Engineer: The target is a response regulator receiver protein from Cyanophyceae: MASLPRLVLVVEDVMAEQKLMLALLQRSGYKAVGHGSAEAAWDWLGSYELPALVVADIGLPGESGLDLCRRIRAHPDWHDLPVVMCSCRDREADRFWAQKQGATDYLTKPYTPQQLLKVVQKYVT

The starting design is an 89-residue minibinder: QTELEKRVEIYKLWLEVTKAKLKDFKKTGDIETYRTFKKYVKAFFAAYDDDEEDDDDDDDEEAREEAEEIREEFEELLEEGEAAAKARQ

Structure prediction before any mutation:
Amino acid sequence: MASLPRLVLVVEDVMAEQKLMLALLQRSGYKAVGHGSAEAAWDWLGSYELPALVVADIGLPGESGLDLCRRIRAHPDWHDLPVVMCSCRDREADRFWAQKQGATDYLTKPYTPQQLLKVVQKYVT
Amino acid sequence: QTELEKRVEIYKLWLEVTKAKLKDFKKTGDIETYRTFKKYVKAFFAAYDDDEEDDDDDDDEEAREEAEEIREEFEELLEEGEAAAKARQ
């Protein structure tokens, strides 16, 4: 399926953190859309053209970011969509668990602008 | 909108996120939340210093003054966090 070449979907329930990531991505020339829950992000994915990348917080209310990642991996058309997990947890075990759930990469909070862009550049042209 | 104005918008959001972390620490006393707060402050200063090295454009004095004011707010916020951490020892 075709995806928008520079669109990033941000899933983050804390509004200030969502706005910060959106502003950083937009300053760097990426289009970005934000949703506050895994459920809203899932509905959005089903209704619009796919983003080039999903960046999702693990600690979402209700369905977790890892649950969202697993659903994406199980979808017949979206299973290869890059998914970066974002979390305050920075131990090797946390990264390994995310990888086992199908995450493409892991971004620790807090991130610098350079750290965010470095991860995004791996998966968005 | 100028590059400096875009930068100030990001600094304001960064400050908002950092203030929220300090508020959470004051409420719960959770040491990991305090460590996260300090990481947000440290990351801001690093980004601010990098931005200052790359920008000598003085055309937007109001935005430059705002940026400096936000940096001062981060210094005050760090002092506030250290005082709150000491109060819990």
């Amino acid at each position: 399926m075709a995806s928008l070449p520079r669109l990033v979907l941000v899933v983050e329930d804390v509004m200030a953190e969502q706005k910060l990531m959106l502003a950083l991505l937009q300053r760097s020339g990426y289009k970005a859309v934000g949703h506050g829950s895994a459920e809203a992000a899932w509905d959005w994915l089903g209704s619009y053209e796919l983003p080039a990348l999903v960046v999702a917080d693990i600690g979402l209310p209700g369905e977790s970011g890892l649950d969202l990642c697993r659903r994406i991996r199980a979808h017949p058309d979206w299973h290869d969509l890059p998914v970066v997990m974002c979390s305050c947890r920075d131990r090797e075990a946390d990264r390994f668990w995310a990888q086992k759930q199908g995450a493409t990469d892991y971004l620790t909070k807090p991130y610098t602008p350079q750290q965010l862009l470095k991860v995004v550049q791996k998966y968005v042209t | 909108q100028t590059e400096l104005e875009k930068r100030v918008e990001i600094y304001k959001l960064w400050l908002e996120v950092t203030k929220a972390k300090l508020k959470d620490f004051k409420k719960t006393g959770d040491i990991e939340t305090y460590r996260t707060f300090k990481k947000y402050v440290k990351a801001f200063f690093a980004a601010y210093d990098d931005d200052e090295e790359d920008d000598d454009d003085d055309d937007d004095e109001e935005a430059r003054e705002e940026a400096e004011e936000i940096r001062e707010e981060f210094e005050e916020l760090l002092e506030e966090g250290e005082a709150a951490a000491k109060a819990r020892q």

Where do they meet?

Analyst: Binder helix 1 lies along a target helix. Binder I10 packs against target A23, L24 and R27, L13 against K19 and L20, E16 against A16, and V17 against A16 and E17. Binder K21 forms a salt bridge with target E17, and W14 reaches target P113. From helix 2, binder K39 and Y40 rest on target loop residue P110, and K39 pairs with target D90.

Every structure and outcome here reflects a prediction model's view of the interface, not a laboratory measurement. Each mutant is made from, and compared with, the best binder so far, the parent.

Engineer: Is the K6L mutant predicted to bind the target more strongly?

Analyst: Yes, it is predicted to bind more strongly. In helix 1, lysine has no stable contact with the target, whereas leucine packs against target R27. Arginine's long hydrocarbon stem can support a nonpolar neighbour, and removing a nearby positive charge may also help. K6L becomes the parent.

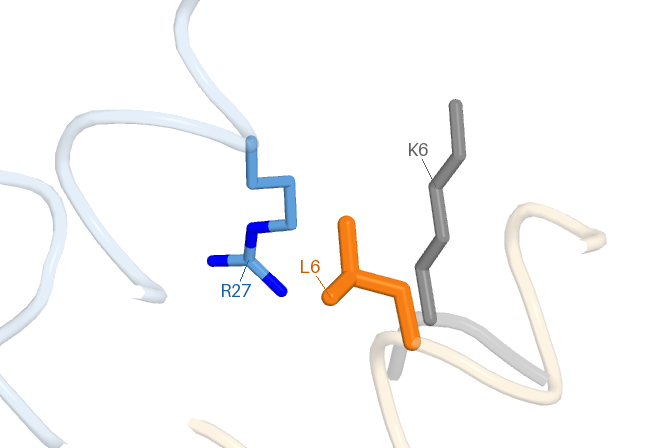
K6L beside target R27, with the old side chain gray, the new one orange and target residues blue. Dashes in these pictures mark polar contacts in a single prediction; the text follows the consensus of the predictions, so the two can differ.

Engineer: Does E3Q+L6H+Y40W make the binder bind better?

Analyst: No, predicted binding stays about the same. Binder loop residue 3 gives up a marginal contact with target R27, and H6 loses leucine's packing there. In helix 2, W40 keeps target P110 and adds L20. Gains and losses may cancel, but these mutations aren't tested separately. The parent stays.

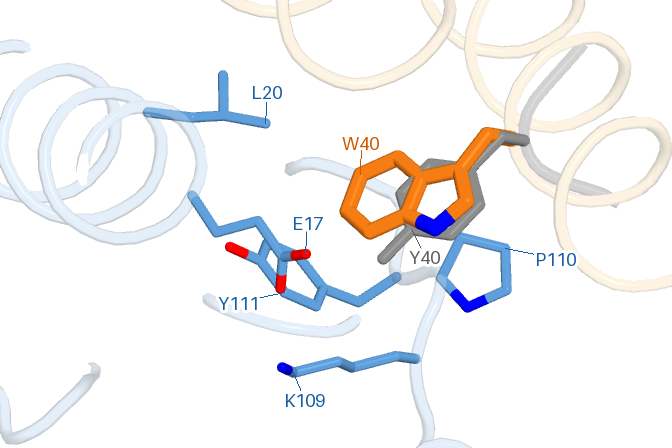
Y40W with target E17, L20, K109, P110 and Y111.

Engineer: After W14Y, how well does this binder bind?

Analyst: Better than before, by the prediction. Tryptophan in helix 1 packs on target P113. Tyrosine instead packs on target L20 and hydrogen-bonds to the backbone of target Y111. A ring with a polar tip seems to suit this meeting of helix and loop, even though binder K21 loses its salt bridge to target E17. The parent now carries K6L+W14Y.

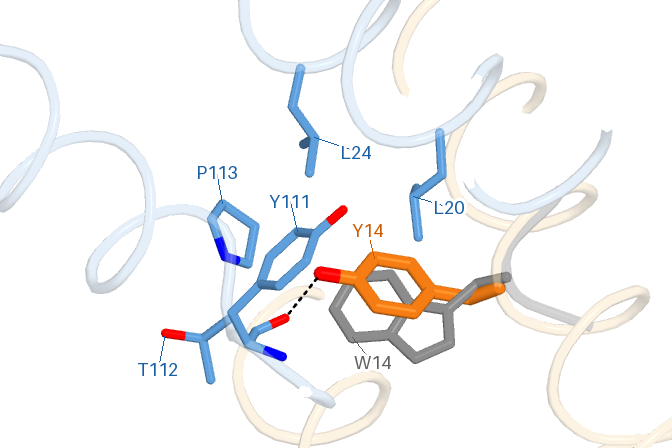
W14Y with target L20, L24, Y111, T112 and P113.

Engineer: Would E16D disrupt binding?

Analyst: Yes, predicted binding is weaker. Binder E16 packs against target A16, while aspartate, one carbon shorter, only grazes it. The charge is unchanged, so lost reach or aspartate's poorer fit within a helix may be responsible. E16 stays.

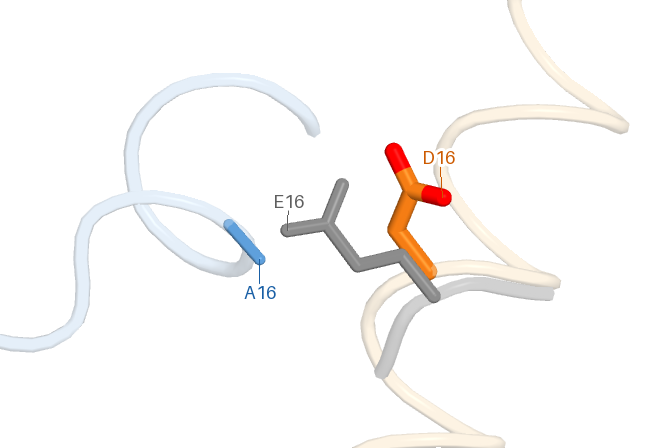
E16D beside target A16.

Engineer: Is Y14H worth pursuing for binding?

Analyst: No, it is predicted to bind worse. Histidine just brushes target L20 and lacks the hydrogen bond to the Y111 backbone, probably because it is too short to do tyrosine's two jobs. Binder K21 and Y40 gain polar contacts with target E17, but these don't compensate. Y14 stays.

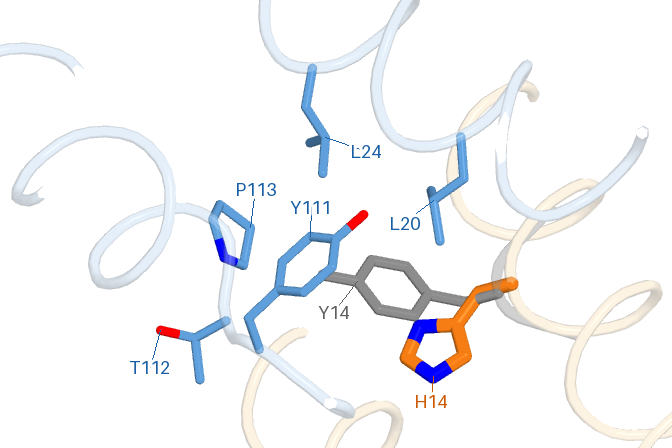
Y14H with target L20, L24, Y111, T112 and P113.

Engineer: Is V17A likely to strengthen binding?

Analyst: No, it is expected to weaken it greatly. Valine in helix 1 packs against target A16 and E17, and alanine holds neither. In this parent, removing two methyl groups seems to leave a gap that nothing else closes. The mutant is dropped.

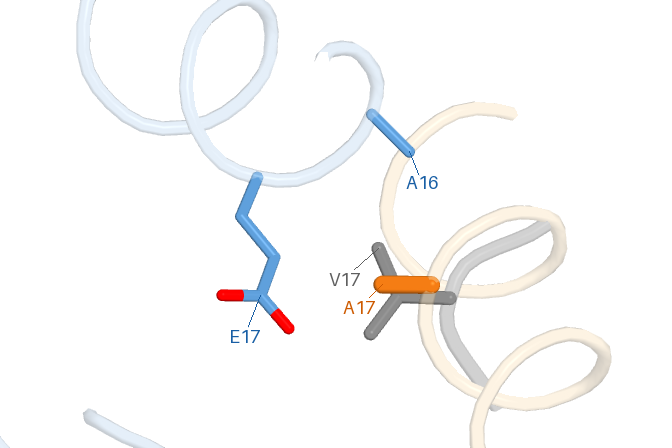
V17A beside target A16 and E17.

Engineer: Is K21L predicted to bind more strongly?

Analyst: No, far more weakly in the prediction. Both lysine and leucine make only glancing contact with target E17, so local packing explains little. Losing a positive charge near that glutamate could matter. Elsewhere, binder A43 gains contact with target P110, while binder D51 loses a salt bridge it has with target R27 in the parent. K21 stays.

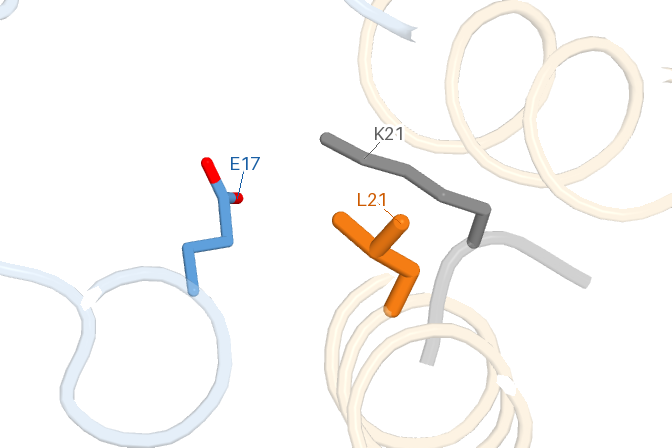
K21L beside target E17.

Engineer: Does R7E+A20H+R88A improve binding?

Analyst: No, predicted binding is much worse. Binder position 7 skims target R27 before and after, H20 newly brushes target A16, and position 88, in helix 3, has no lasting target contact either way. Binder K21 and A43 gain contacts, but target R27 loses both L6's packing and D51's salt bridge. That may be the damage, though this mutant can't show which mutation causes it. None is kept.

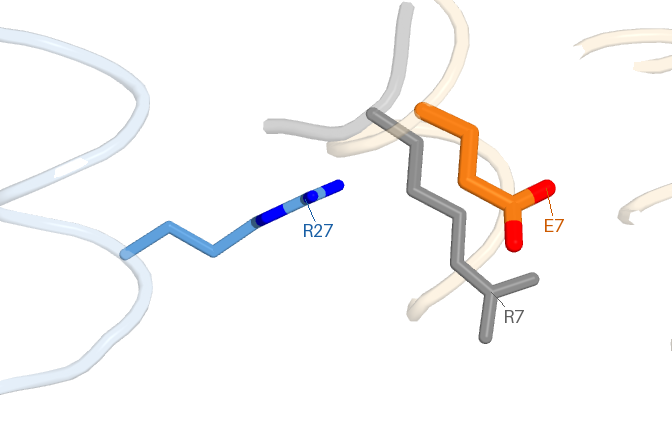
R7E beside target R27.

Engineer: After L13A+V17A+A43V, how well does it bind?

Analyst: The prediction is better than before. Binder A13 keeps leucine's contacts with target K19 and L20, and A17 packs on target E17, though no longer A16. In helix 2, V43 packs against target P110, Y111 and T112, which alanine hardly reaches. Binder Y40 gains packing and a hydrogen bond with target E17, while binder E16 loses its packing on target A16.

V17A alone is predicted to be very harmful, so context matters. Smaller side chains on helix 1 and a larger one on helix 2 may let the binder settle differently, but no single mutation can take the credit. All three join the parent.

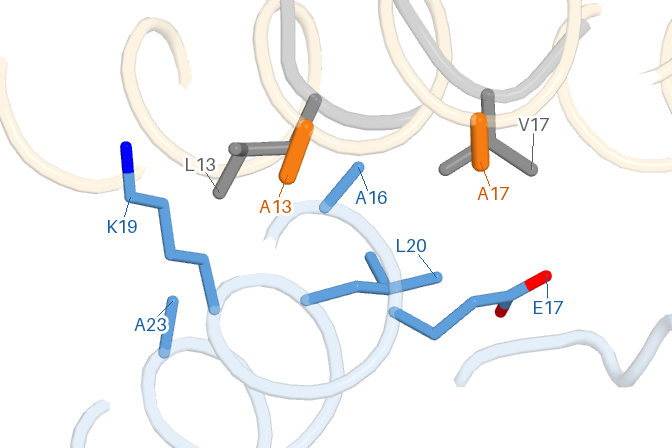
L13A and V17A with target A16, E17, K19, L20 and A23.

Engineer: Would E3K+L6A+T36S disrupt binding?

Analyst: Yes, binding is predicted to weaken. In this parent, binder E3 packs on target R27, and L6 spans target A23, Q26 and R27. K3 loses its contact and A6 keeps only R27, while S36 in helix 2 loses a faint touch on target C88. Binder E9 and E16 gain contacts with target A23 and K19, respectively. Thinner packing around R27 is a plausible cause. The parent stays.

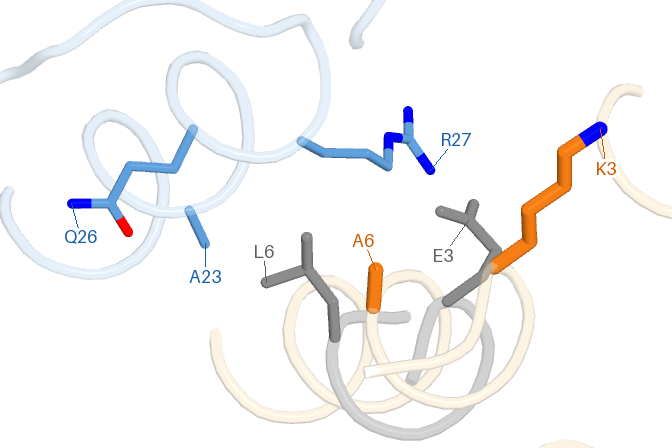
L6A and E3K with target A23, Q26 and R27.

Engineer: Is A17Y+K39G+V43A worth pursuing?

Analyst: No, it is predicted to bind far worse, and no reliable bound arrangement emerges, so its contacts are unknown. In the parent, A17 sits against target E17, K39 holds target D90 and P110, and V43 covers target P110 through T112. Tyrosine might crowd the first spot while the smaller residues give up the loops, but their effects can't be separated. The mutant is dropped.

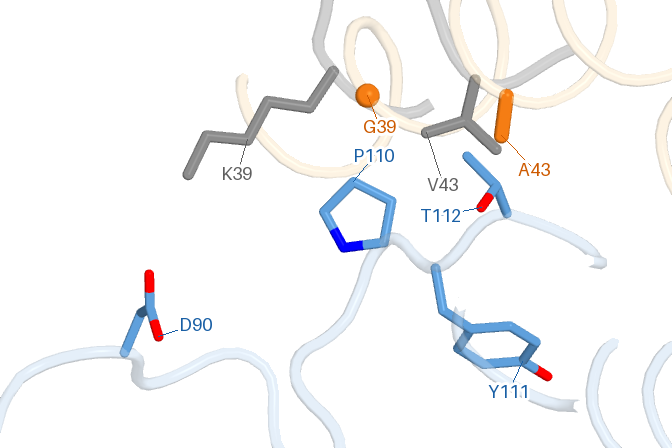
V43A and K39G with target D90, P110, Y111 and T112.

Engineer: Is R7E by itself likely to strengthen binding?

Analyst: No, it is expected to weaken it sharply. Binder R7 lies close to target R27, positive beside positive, so a negative charge looks attractive on paper. Yet glutamate scarcely touches R27 and forms no salt bridge, and binder A13 loses its packing on target K19. These changes don't readily explain so large a drop. R7 stays.

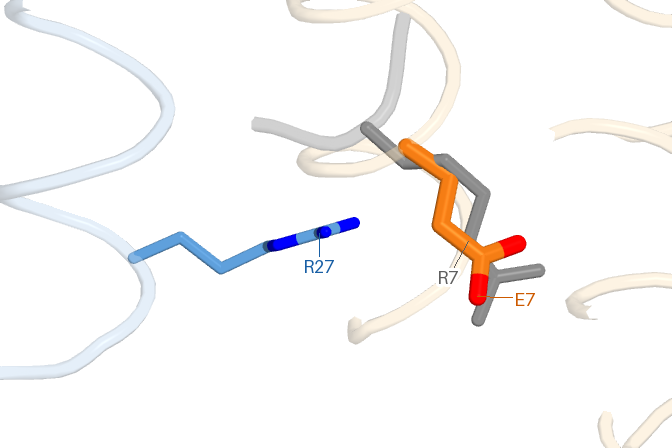
R7E beside target R27.

Engineer: Is R7G predicted to bind more strongly?

Analyst: No, much more weakly in the model. Glycine also removes the like-charge pairing, but packing is lost between binder L6 and target R27, A13 and K19, and Y40 and E17. Binder L4 and K21 gain contacts without making up for it. Since both replacements fare badly, arginine may help hold the binder's shape or position. Glycine can also loosen a helix. R7 stays.

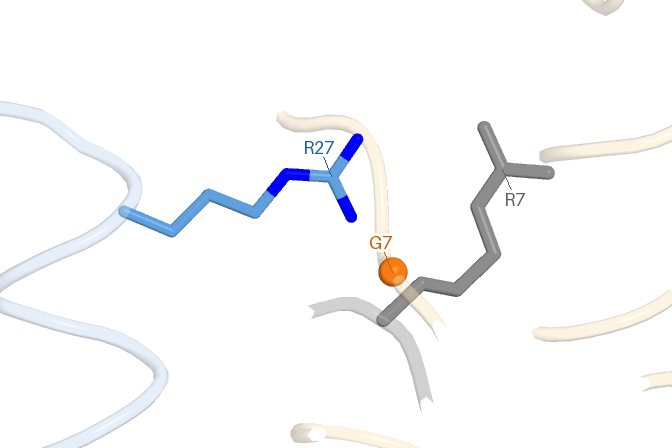
R7G beside target R27.

Engineer: Does D51N make it bind better?

Analyst: No, computed binding falls steeply. Binder D51, in helix 2, forms a salt bridge with target R27. Asparagine is similar in size but neutral, and it keeps no stable contact. Binder A13 also loses target K19, and Y40 loses target E17. The charge pair probably anchors the wider interface, so D51 stays.

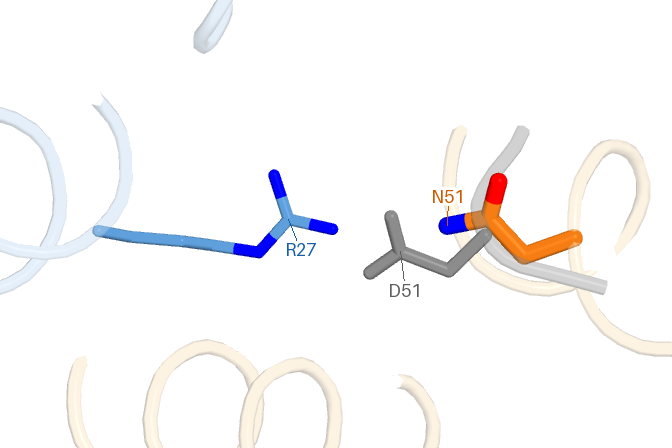
D51N beside target R27.

Engineer: After A20H alone, how well does it bind?

Analyst: About as well as before, according to the prediction. Alanine in helix 1 has no persistent target contact, and histidine packs against target V14. There seems to be room for a ring here, but an extra contact need not bring a gain. The parent stays.

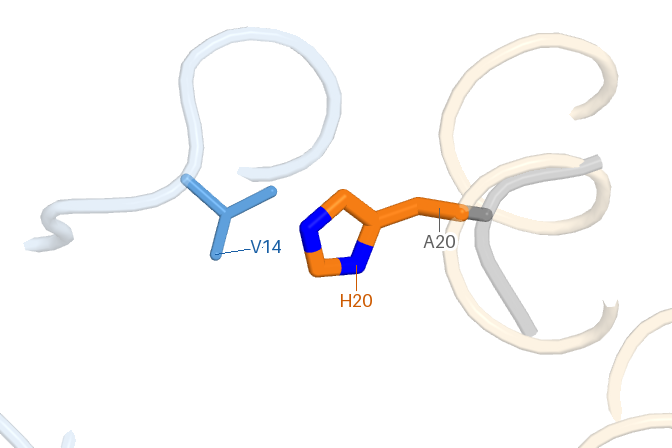
A20H beside target V14.

Engineer: Would Q1E+A13L+E16G disrupt binding?

Analyst: Yes, severely, in the prediction. Binder position 1 loses its hydrogen bond to target Q26. L13 contacts target K19 and L20 just as alanine does, and position 16 still only grazes target A16. Binder Y14, K21 and T36 gain contacts, but Y40 loses its packing on target E17 and A47 on target P113. Added bulk or a glycine in helix 1 could shift the fit, though no one mutation can be blamed. None is kept.

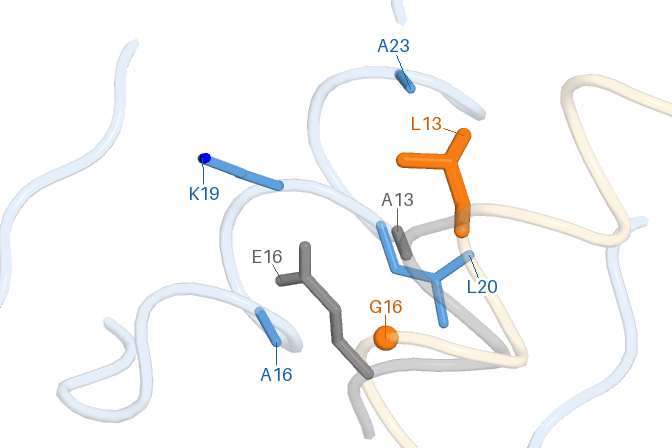
A13L and E16G with target A16, K19, L20 and A23.

Engineer: Is Y14W worth pursuing?

Analyst: No, it is predicted to bind much worse. Tryptophan packs on both target L20 and P113 but lacks the hydrogen bond to the Y111 backbone. Binder A17 gains target A16, while D51 loses its salt bridge to target R27. Tyrosine beats both histidine and tryptophan in these predictions, which suggests that a well-placed hydroxyl matters more than ring size. Y14 stays.

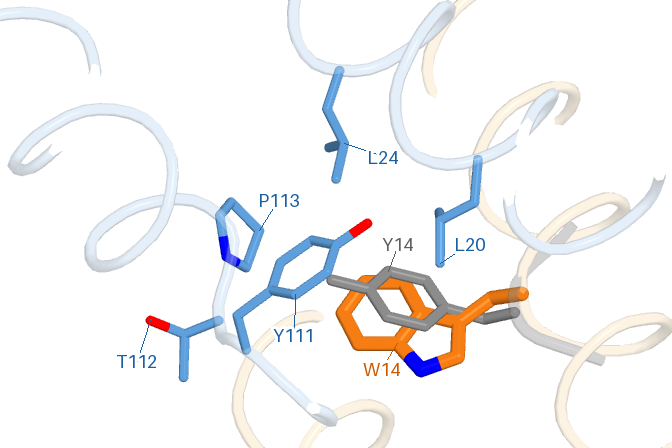
Y14W with target L20, L24, Y111, T112 and P113.

Engineer: Is L6R+Y14W+K39R likely to strengthen binding?

Analyst: No, predicted binding is far weaker, and the complex is too uncertain to read contacts from. The mutations replace the leucine beside target R27 with a positive charge, remove the tyrosine that bonds to target Y111, and reshape the partner of target D90. Y14W is already costly alone, so the other two can't be judged. The parent stays.

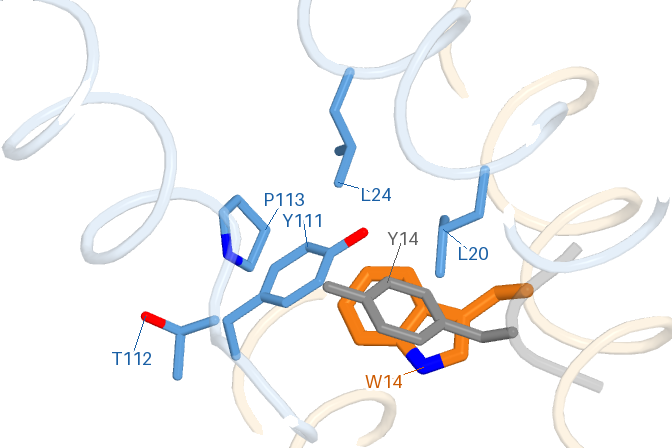
Y14W with target L20, L24, Y111, T112 and P113.

Engineer: Is L6F predicted to bind more strongly?

Analyst: No, it is predicted to bind far more weakly. Leucine packs against target A23, Q26 and R27, whereas phenylalanine keeps only R27. Binder E3 gains a salt bridge with R27, but A13 and Y40 lose packing on target K19 and E17. The rigid ring probably fits this surface less well than a branched chain. L6 stays.

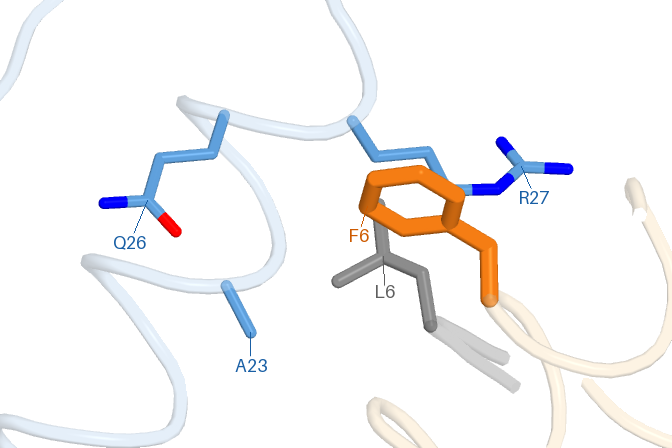
L6F with target A23, Q26 and R27.

Engineer: Which design is best overall?

Analyst: The parent carrying K6L+L13A+W14Y+V17A+A43V. It is predicted to bind far better than the start, with a confidently modelled interface.

Its sequence is: QTELELRVEIYKAYLEATKAKLKDFKKTGDIETYRTFKKYVKVFFAAYDDDEEDDDDDDDEEAREEAEEIREEFEELLEEGEAAAKARQ

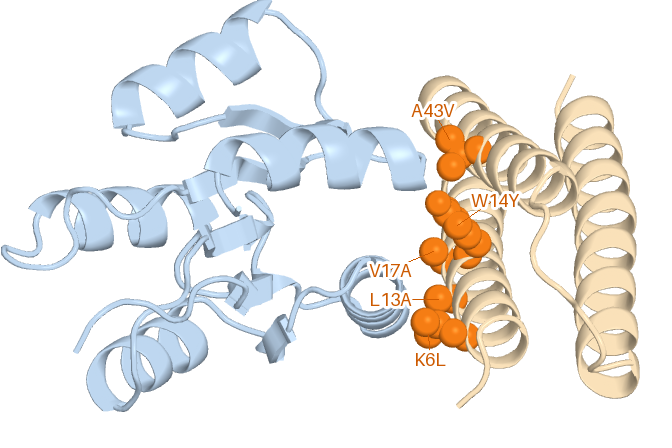
The final complex, with the target pale blue, the binder pale orange and side chains that differ from the start as orange spheres.

Engineer: What does this target want from a binder?

Analyst: The predictions favor two helices spanning the target's A16 to R27 helix and its P110 to Q114 stretch. Around target R27, they favor leucine at binder position 6, a negative charge at 51 and arginine at 7, despite its like charge. Binder I10 packs there too, though it is never varied. At 14, they favor tyrosine, which covers target L20 and bonds to the Y111 backbone.

Alanines at binder 13 and 17 are favored as a set with valine at 43, which packs on the target loop. Binder K39 pairs with target D90, Y40 links target E17 and P110, and Q1, A47 and D50 add contacts with target Q26, P113 and Q114, though none of these is tested alone.

The predictions argue against phenylalanine at binder 6, glutamate or glycine at 7, histidine or tryptophan at 14, aspartate at 16, leucine at 21, asparagine at 51, and shrinking 17 without the accompanying changes.